# Side-chain changes in an antibody Fv against an insertion sequence transposase

The binder covers a largely helical surface on a transposase for an insertion sequence element. Lysines and an arginine project from this face, interspersed with glutamates and uncharged side chains.

Target sequence: MEYKSTRHAKYLCNYHFVWIPKYRRKVLTGEIAEYTKEVLRTIAEELGCEVLALEVMPDHIHLFVNCPPRYAPSYLANYFKGKSARLILKKFPELKKATNGKLWTRSYFVSTSGNISSETIKKYIEEQWVKEGEED

Starting antibody Fv: VH: QVQLQESGPGLVKPSETLSLTCTVSGGSISSYHWSWIRQPPGKGLEWIGYINYKGSAEYNPSLKSRVTISVDTSKKQFSLKLSSVTAADTAVYYCARSGDGLKADAFEIWGQGTMVTVSS VL: QSALTQPASVSGSPGQSITISCTGTSSDVVGLAFLSWYQQHPGKAPKFMIYDVSKRPSGVSNRFSGSKSGNTASLTISGLQAEDEADYYCSSAVDDTTLAFGGGTKLTVL

Predicted complex (target, then binder):
Amino acid sequence: MEYKSTRHAKYLCNYHFVWIPKYRRKVLTGEIAEYTKEVLRTIAEELGCEVLALEVMPDHIHLFVNCPPRYAPSYLANYFKGKSARLILKKFPELKKATNGKLWTRSYFVSTSGNISSETIKKYIEEQWVKEGEED
Amino acid sequence: QVQLQESGPGLVKPSETLSLTCTVSGGSISSYHWSWIRQPPGKGLEWIGYINYKGSAEYNPSLKSRVTISVDTSKKQFSLKLSSVTAADTAVYYCARSGDGLKADAFEIWGQGTMVTVSS
Amino acid sequence: QSALTQPASVSGSPGQSITISCTGTSSDVVGLAFLSWYQQHPGKAPKFMIYDVSKRPSGVSNRFSGSKSGNTASLTISGLQAEDEADYYCSSAVDDTTLAFGGGTKLTVL
């Protein structure tokens, strides 16, 4: 069924998502990084999202996606993180020791802004580092 | 094309170790995830555990203390050992192959199953 | 451990559509991630029917479809036939490293 409302039916939502491996481990390198990119692009396709940019750094993910408006940001974040964690840990079980069985932290950063400063992203990542230390 | 066949003793005494082998024909044992699944008579399916193509295993928490899964790539076989068995371990035991990607938790190919009875 | 609940039985008449449910105990999306369905006839190994909630492997009839709403997945069988009489199991990841089967649903074709 197609949308009838011109405003509602024609909009797709853009999101910047940032999240990190548990304990901010620098594990997203080499074949793990390449597989992570493949997995996240596959998940985006499944959701009907378009990947506008994807950056997999050793200690964080930055995913910029255009998504159908029916998905809440929290749903999208949990879907990307949960499904990717299962796939990545099953393919690279050595990561379980480095992350104590959980690939990602519970948190994520999301913004609908067209621009996000690298300083804002860095602040988020640094704040998760302190929080993870206190929880352990 | 790819076929899985379970083999091993059909009768095991209580307190002993149940030992089964799954032989893979028509394909490679590397690159896939390999599972053991069991089904007590008249009951549902229970996942026992899997071993990945790199030799690392994960187990059902309820069985973890008694189970070992291993792989022998030269023989194209993977094995199940379940220690300290009781009558509750009587079941049909299946081996199965999982895919990669979106099929990672899907059991694509199943063996025919082998009945193991725990009885004195 | 099983975290997936299925009805013990369902029934339908030839030509009708029926739906089998599979409900997780967790409300998050991961609780039903990679959900698959299996058909098992008496005395036979399970047959791979649906993966990733709604995808059909090659060779599976399009009469079988999967869907999810909230924390409940559904297998729908349209145009019910006598050979569809079997047990049906769902399976899903329950955390990052483990999975479980539902308890199974006996489908009777009347």

Nothing here is measured: both the structures and the effects on binding are computational predictions. Binder residues are marked heavy or light and numbered sequentially along each chain, rather than by an antibody scheme.

In the starting model, heavy H33, Y50 and D105 gather around target K90, while light F34 lies across target K83, R86 and L87. Each round builds on the best design so far, the current lead.

## Round 1: heavy E58W, heavy D100W and light D96Y

For heavy E58W, heavy D100W and light D96Y together, the predicted outcome is a loss of affinity. In the current lead, heavy E58 in CDR-H2 forms a salt bridge with target K96, and heavy D100 in CDR-H3 has no steady partner. Light D96 in CDR-L3 rests against target L89 and makes a backbone hydrogen bond with R86.

The variant cannot be placed reliably. Losing the salt bridge or crowding the interface with rings could be responsible, but the changes cannot be separated. None is kept.

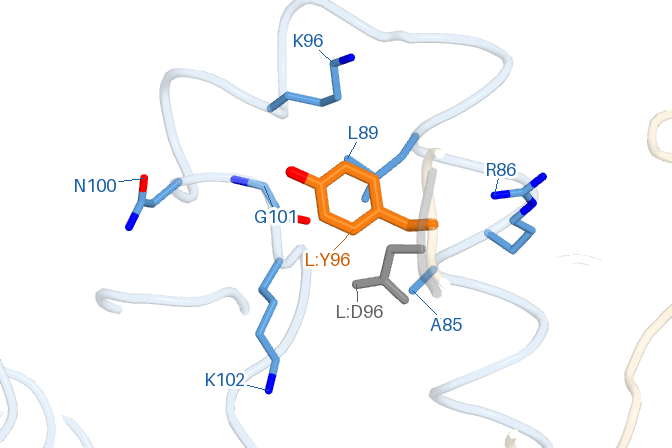
Light D96Y, overlaid on the earlier pose near target R86, L89 and K96, with the old side chain gray, the new one orange and target residues blue. The close-ups each come from a single predicted structure, whose polar contacts are dashed; the text counts only contacts that most of the models share.

## Round 2: light D52F

Light D52F is a probable impairment to modelled binding. This CDR-L2 aspartate pairs with target K83 but also sits near the like charge of target E46. Phenylalanine removes both attraction and repulsion, and no dependable pose emerges to explain the balance. The starting design remains the current lead.

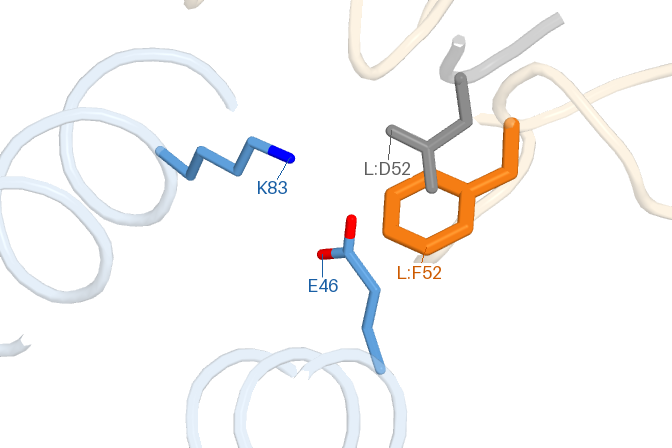
Light D52F beside target E46 and K83.

## Round 3: heavy Y50V

The computed verdict on heavy Y50V is reduced binding. The CDR-H2 tyrosine lies against target K90, and aromatic rings suit the long hydrocarbon stem of lysine. Valine may be too short to do the same, although the variant's placement is uncertain. Tyrosine stays.

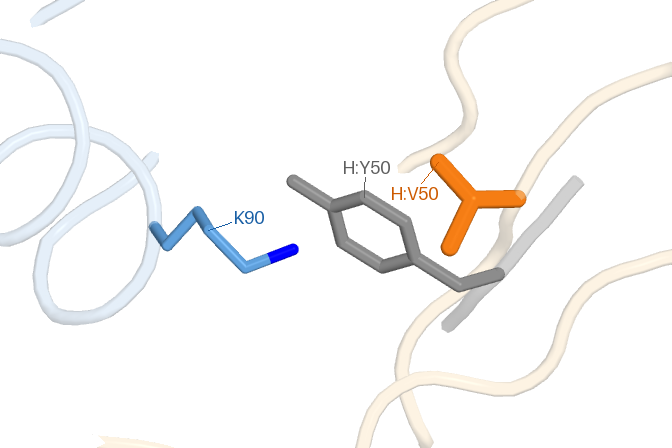
Heavy Y50V next to target K90.

## Round 4: heavy H33D

Heavy H33D is predicted to strengthen binding. The CDR-H1 histidine touches target K90 and hydrogen-bonds to its backbone. Aspartate keeps the packing and exchanges that bond for a salt bridge.

Elsewhere, backbone hydrogen bonds between heavy A104 and target K90 and between light D95 and target R86 disappear, as does the contact of light V30 with target G82. The new charge pair may help offset these losses. This variant becomes the current lead.

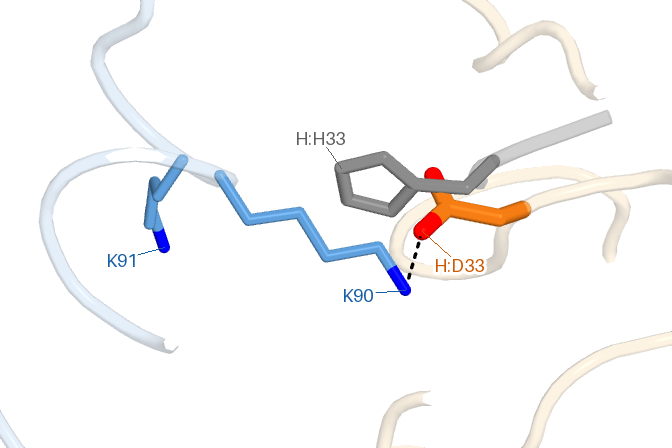
Heavy H33D with target K90 and K91.

## Round 5: light D52F

With light D52F on this new background, predicted recognition of the target is far poorer than in the current lead. The aspartate again gives up its salt bridge to target K83, along with its proximity to E46, and no trustworthy pose shows what the ring does instead. The change is dropped.

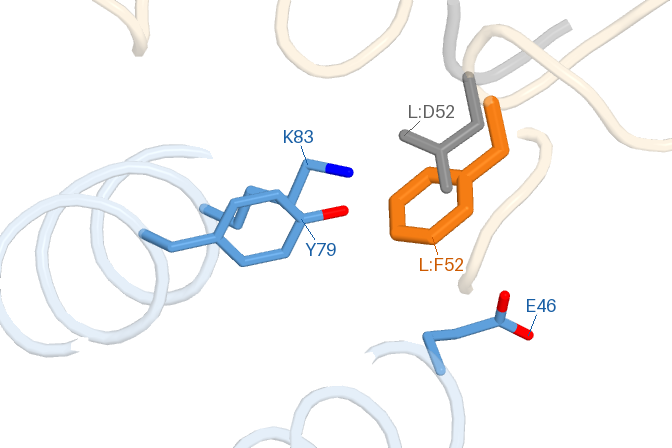
Light D52F among target E46, Y79 and K83.

## Round 6: heavy S98T, heavy D105S and light A33V

With heavy S98T, heavy D105S and light A33V installed, the Fv is expected to be a far inferior binder. Beforehand, heavy S98 only grazes target K90, and light A33 only brushes target K83. Heavy D105 in CDR-H3, however, forms salt bridges with both target R86 and K90.

Removing that carboxylate is the likeliest cause, though it is not tested alone and the variant has no reliable pose. All three are discarded.

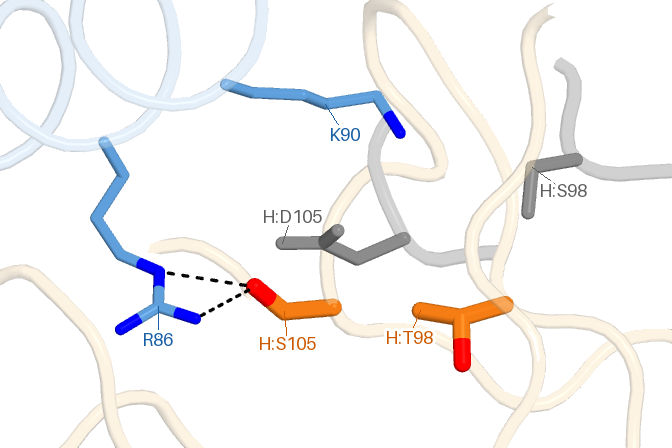
Heavy D105S and S98T near target R86 and K90.

## Round 7: heavy D33W

For heavy D33W, the prediction is essentially no change in affinity. Tryptophan gives up the salt bridge to target K90, but hydrogen-bonds to its backbone and covers both K90 and P93. Heavy A104 regains its backbone bond with target K90, while heavy L102 loses contact with target E46. Packing and hydrogen bonding apparently substitute for charge here. The current lead keeps aspartate.

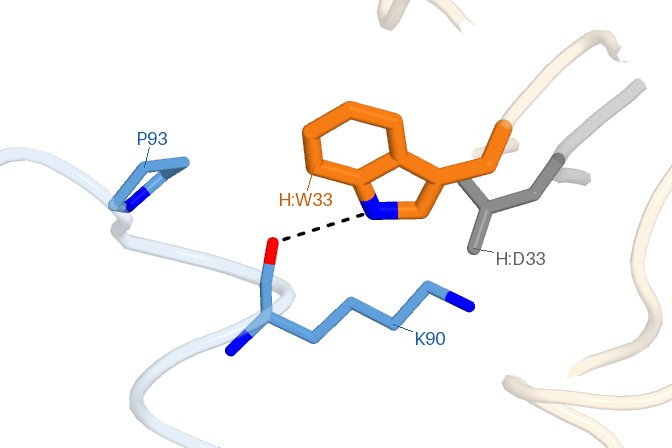
Heavy D33W beside target K90 and P93.

## Round 8: heavy D100G, heavy A104D and light V29G

Heavy D100G, heavy A104D and light V29G together are predicted to impair binding severely. The old contacts do little to explain this: heavy D100 has no stable partner, heavy A104 scarcely reaches target L87, and light V29 skims target G82.

The variant finds no convincing pose. The glycines might loosen CDR-H3 and CDR-L1, or the new aspartate might be poorly solvated. The current lead stands.

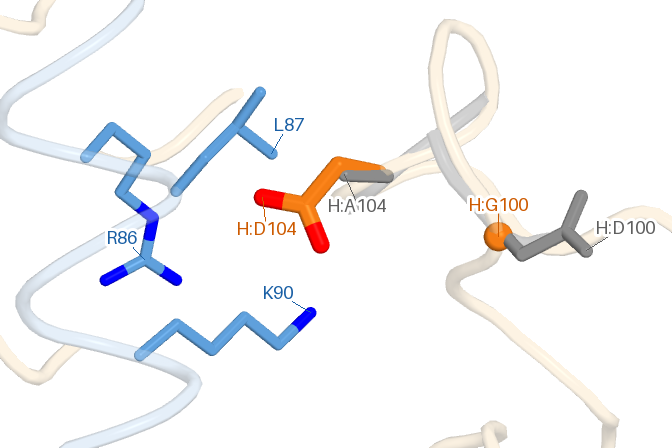
Heavy A104D and D100G, overlaid on the earlier pose near target R86, L87 and K90.

## Round 9: heavy E58H

The verdict on heavy E58H is sharply reduced predicted binding. Glutamate pairs with target K96, and a mostly neutral histidine would be a poor replacement in that salt bridge. The new geometry is unresolved, but this reading also fits round 1, which removed the same charge. Glutamate is retained.

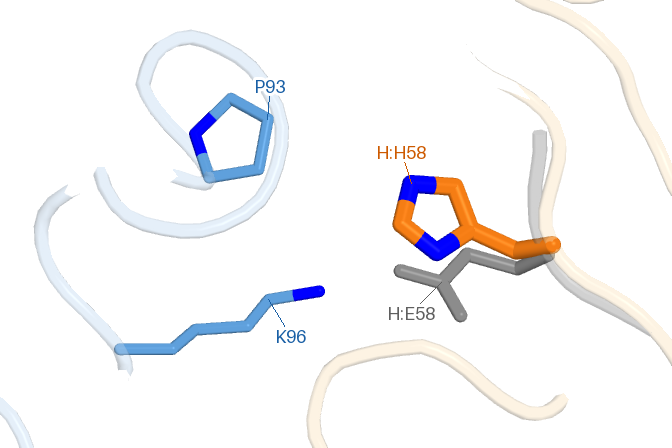
Heavy E58H, overlaid on the earlier pose beside target P93 and K96.

## Round 10: heavy G101L

Heavy G101L greatly strengthens modelled binding. The CDR-H3 glycine makes only glancing contact with target L87, whereas leucine settles against target Y35, E38 and V39. Neighbouring heavy D100 now hydrogen-bonds to target Y35 and pairs with K91, and light V30 recovers its contact with target G82.

Leucine plausibly buries nonpolar surface while positioning the loop for those polar interactions. It is carried forward.

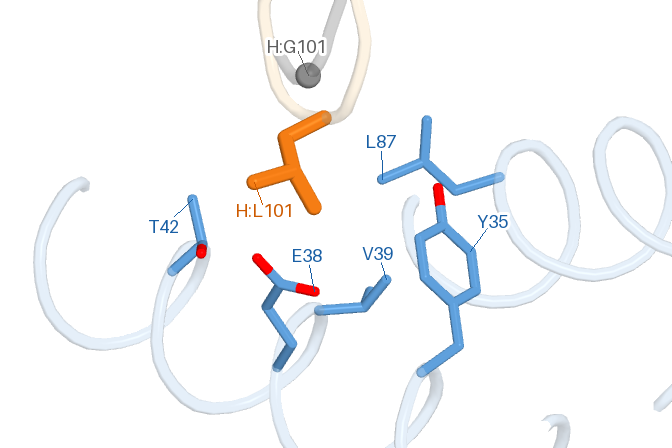
Heavy G101L with target Y35, E38, V39, T42 and L87.

## Round 11: heavy L101A, light D52E and light D96E

In the variant carrying heavy L101A, light D52E and light D96E, computed recognition is far poorer than in the current lead. Alanine probably cannot span target Y35, E38 and V39 as leucine does. The glutamates preserve charge, but their length could disturb the light D52 salt bridge to target K83 or the light D96 backbone bond with target R86. No clear pose distinguishes these possibilities, and none of the changes is kept.

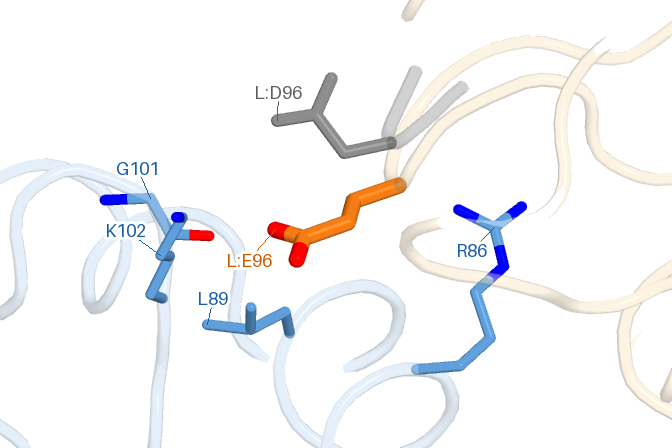
Light D96E, overlaid on the earlier pose near target R86, L89 and K102.

## Round 12: heavy S98E, light D52F and light D96S

With heavy S98E, light D52F and light D96S installed, the Fv is expected to be a superior binder. Heavy E98 forms a salt bridge with target K90, which serine hardly reached. Light F52 lies against target E46 and K83, replacing mixed electrostatics with packing. Light S96 keeps the backbone hydrogen bond with target R86 and adds one with K96.

Heavy S31 also gains a backbone bond with target K91, light V30 shifts from target G82 to R86, and heavy D33 loses its packing on target K90 while keeping the salt bridge.

No single change can take the credit. Light D52F was unfavorable twice alone, so it may depend on its companions or on heavy L101, or its cost may simply be outweighed. All three enter the current lead.

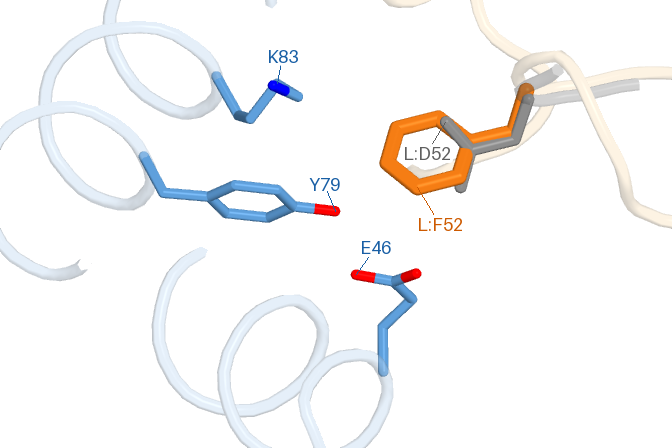
Light D52F alongside target E46, Y79 and K83.

## Round 13: heavy D33Q

For heavy D33Q, predicted affinity is about unchanged. Glutamine trades the salt bridge with target K90 for packing and a hydrogen bond to its backbone. As with tryptophan, charge seems dispensable here. The original histidine made similar contacts, so these do not explain its poorer showing. Aspartate stays.

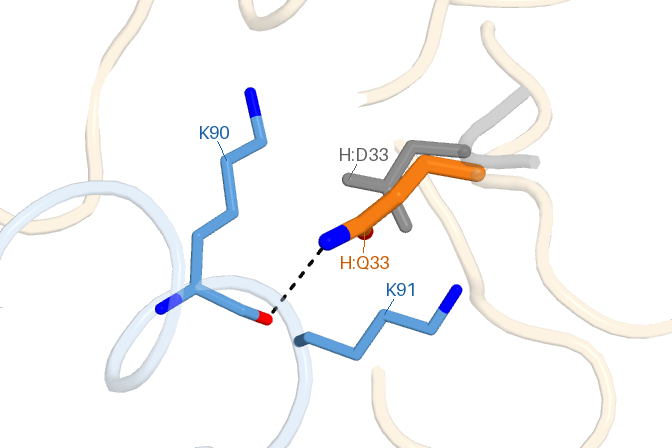
Heavy D33Q near target K90 and K91.

## Round 14: light F52W

Light F52W is a probable impairment to computed binding. Tryptophan keeps the packing on target E46 and K83, extends it to Y79, and hydrogen-bonds to E46 and Y79. Meanwhile, light V30 loses its contact with target R86. The larger ring may nudge the light chain out of position, but the contacts alone do not account for the result. Phenylalanine is retained.

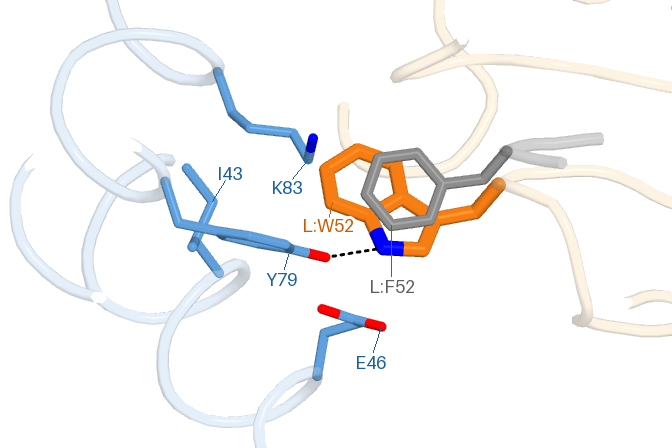
Light F52W among target I43, E46, Y79 and K83.

## The final design and what the target wants

The best design comes from round 12 and carries heavy H33D, S98E and G101L with light D52F and D96S. Its interface is modelled with confidence, and it is predicted to bind far better than the starting Fv.

Final sequence: VH: QVQLQESGPGLVKPSETLSLTCTVSGGSISSYDWSWIRQPPGKGLEWIGYINYKGSAEYNPSLKSRVTISVDTSKKQFSLKLSSVTAADTAVYYCAREGDLLKADAFEIWGQGTMVTVSS VL: QSALTQPASVSGSPGQSITISCTGTSSDVVGLAFLSWYQQHPGKAPKFMIYFVSKRPSGVSNRFSGSKSGNTASLTISGLQAEDEADYYCSSAVDSTTLAFGGGTKLTVL

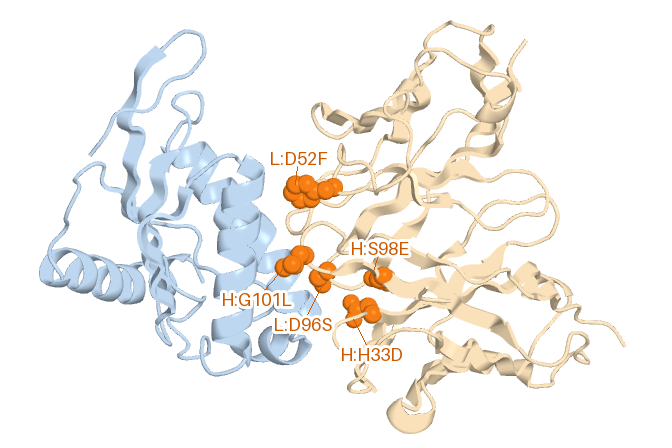
The final complex, with the target pale blue, the binder pale orange and side chains that differ from the start as orange spheres.

The predictions favor carboxylates facing the target's basic residues: heavy D105 at R86 and K90, heavy E98 at K90, heavy D100 at K91 and heavy E58 at K96. Heavy position 33 is more permissive, accepting aspartate, tryptophan or glutamine.

They also favor well-fitted nonpolar side chains, most clearly leucine at heavy 101 against target Y35, E38 and V39. Aromatic rings at heavy 50 and light 34 cover the basic helix. Phenylalanine at light 52 is supported only in the final combination, where it is preferred to tryptophan.

The models argue against replacing heavy E58 with a neutral residue or shrinking heavy Y50. On the weaker evidence of combined changes, they also discourage trimming heavy L101, removing the charge of heavy D105, and putting glycines at heavy 100 and light 29 alongside aspartate at heavy 104.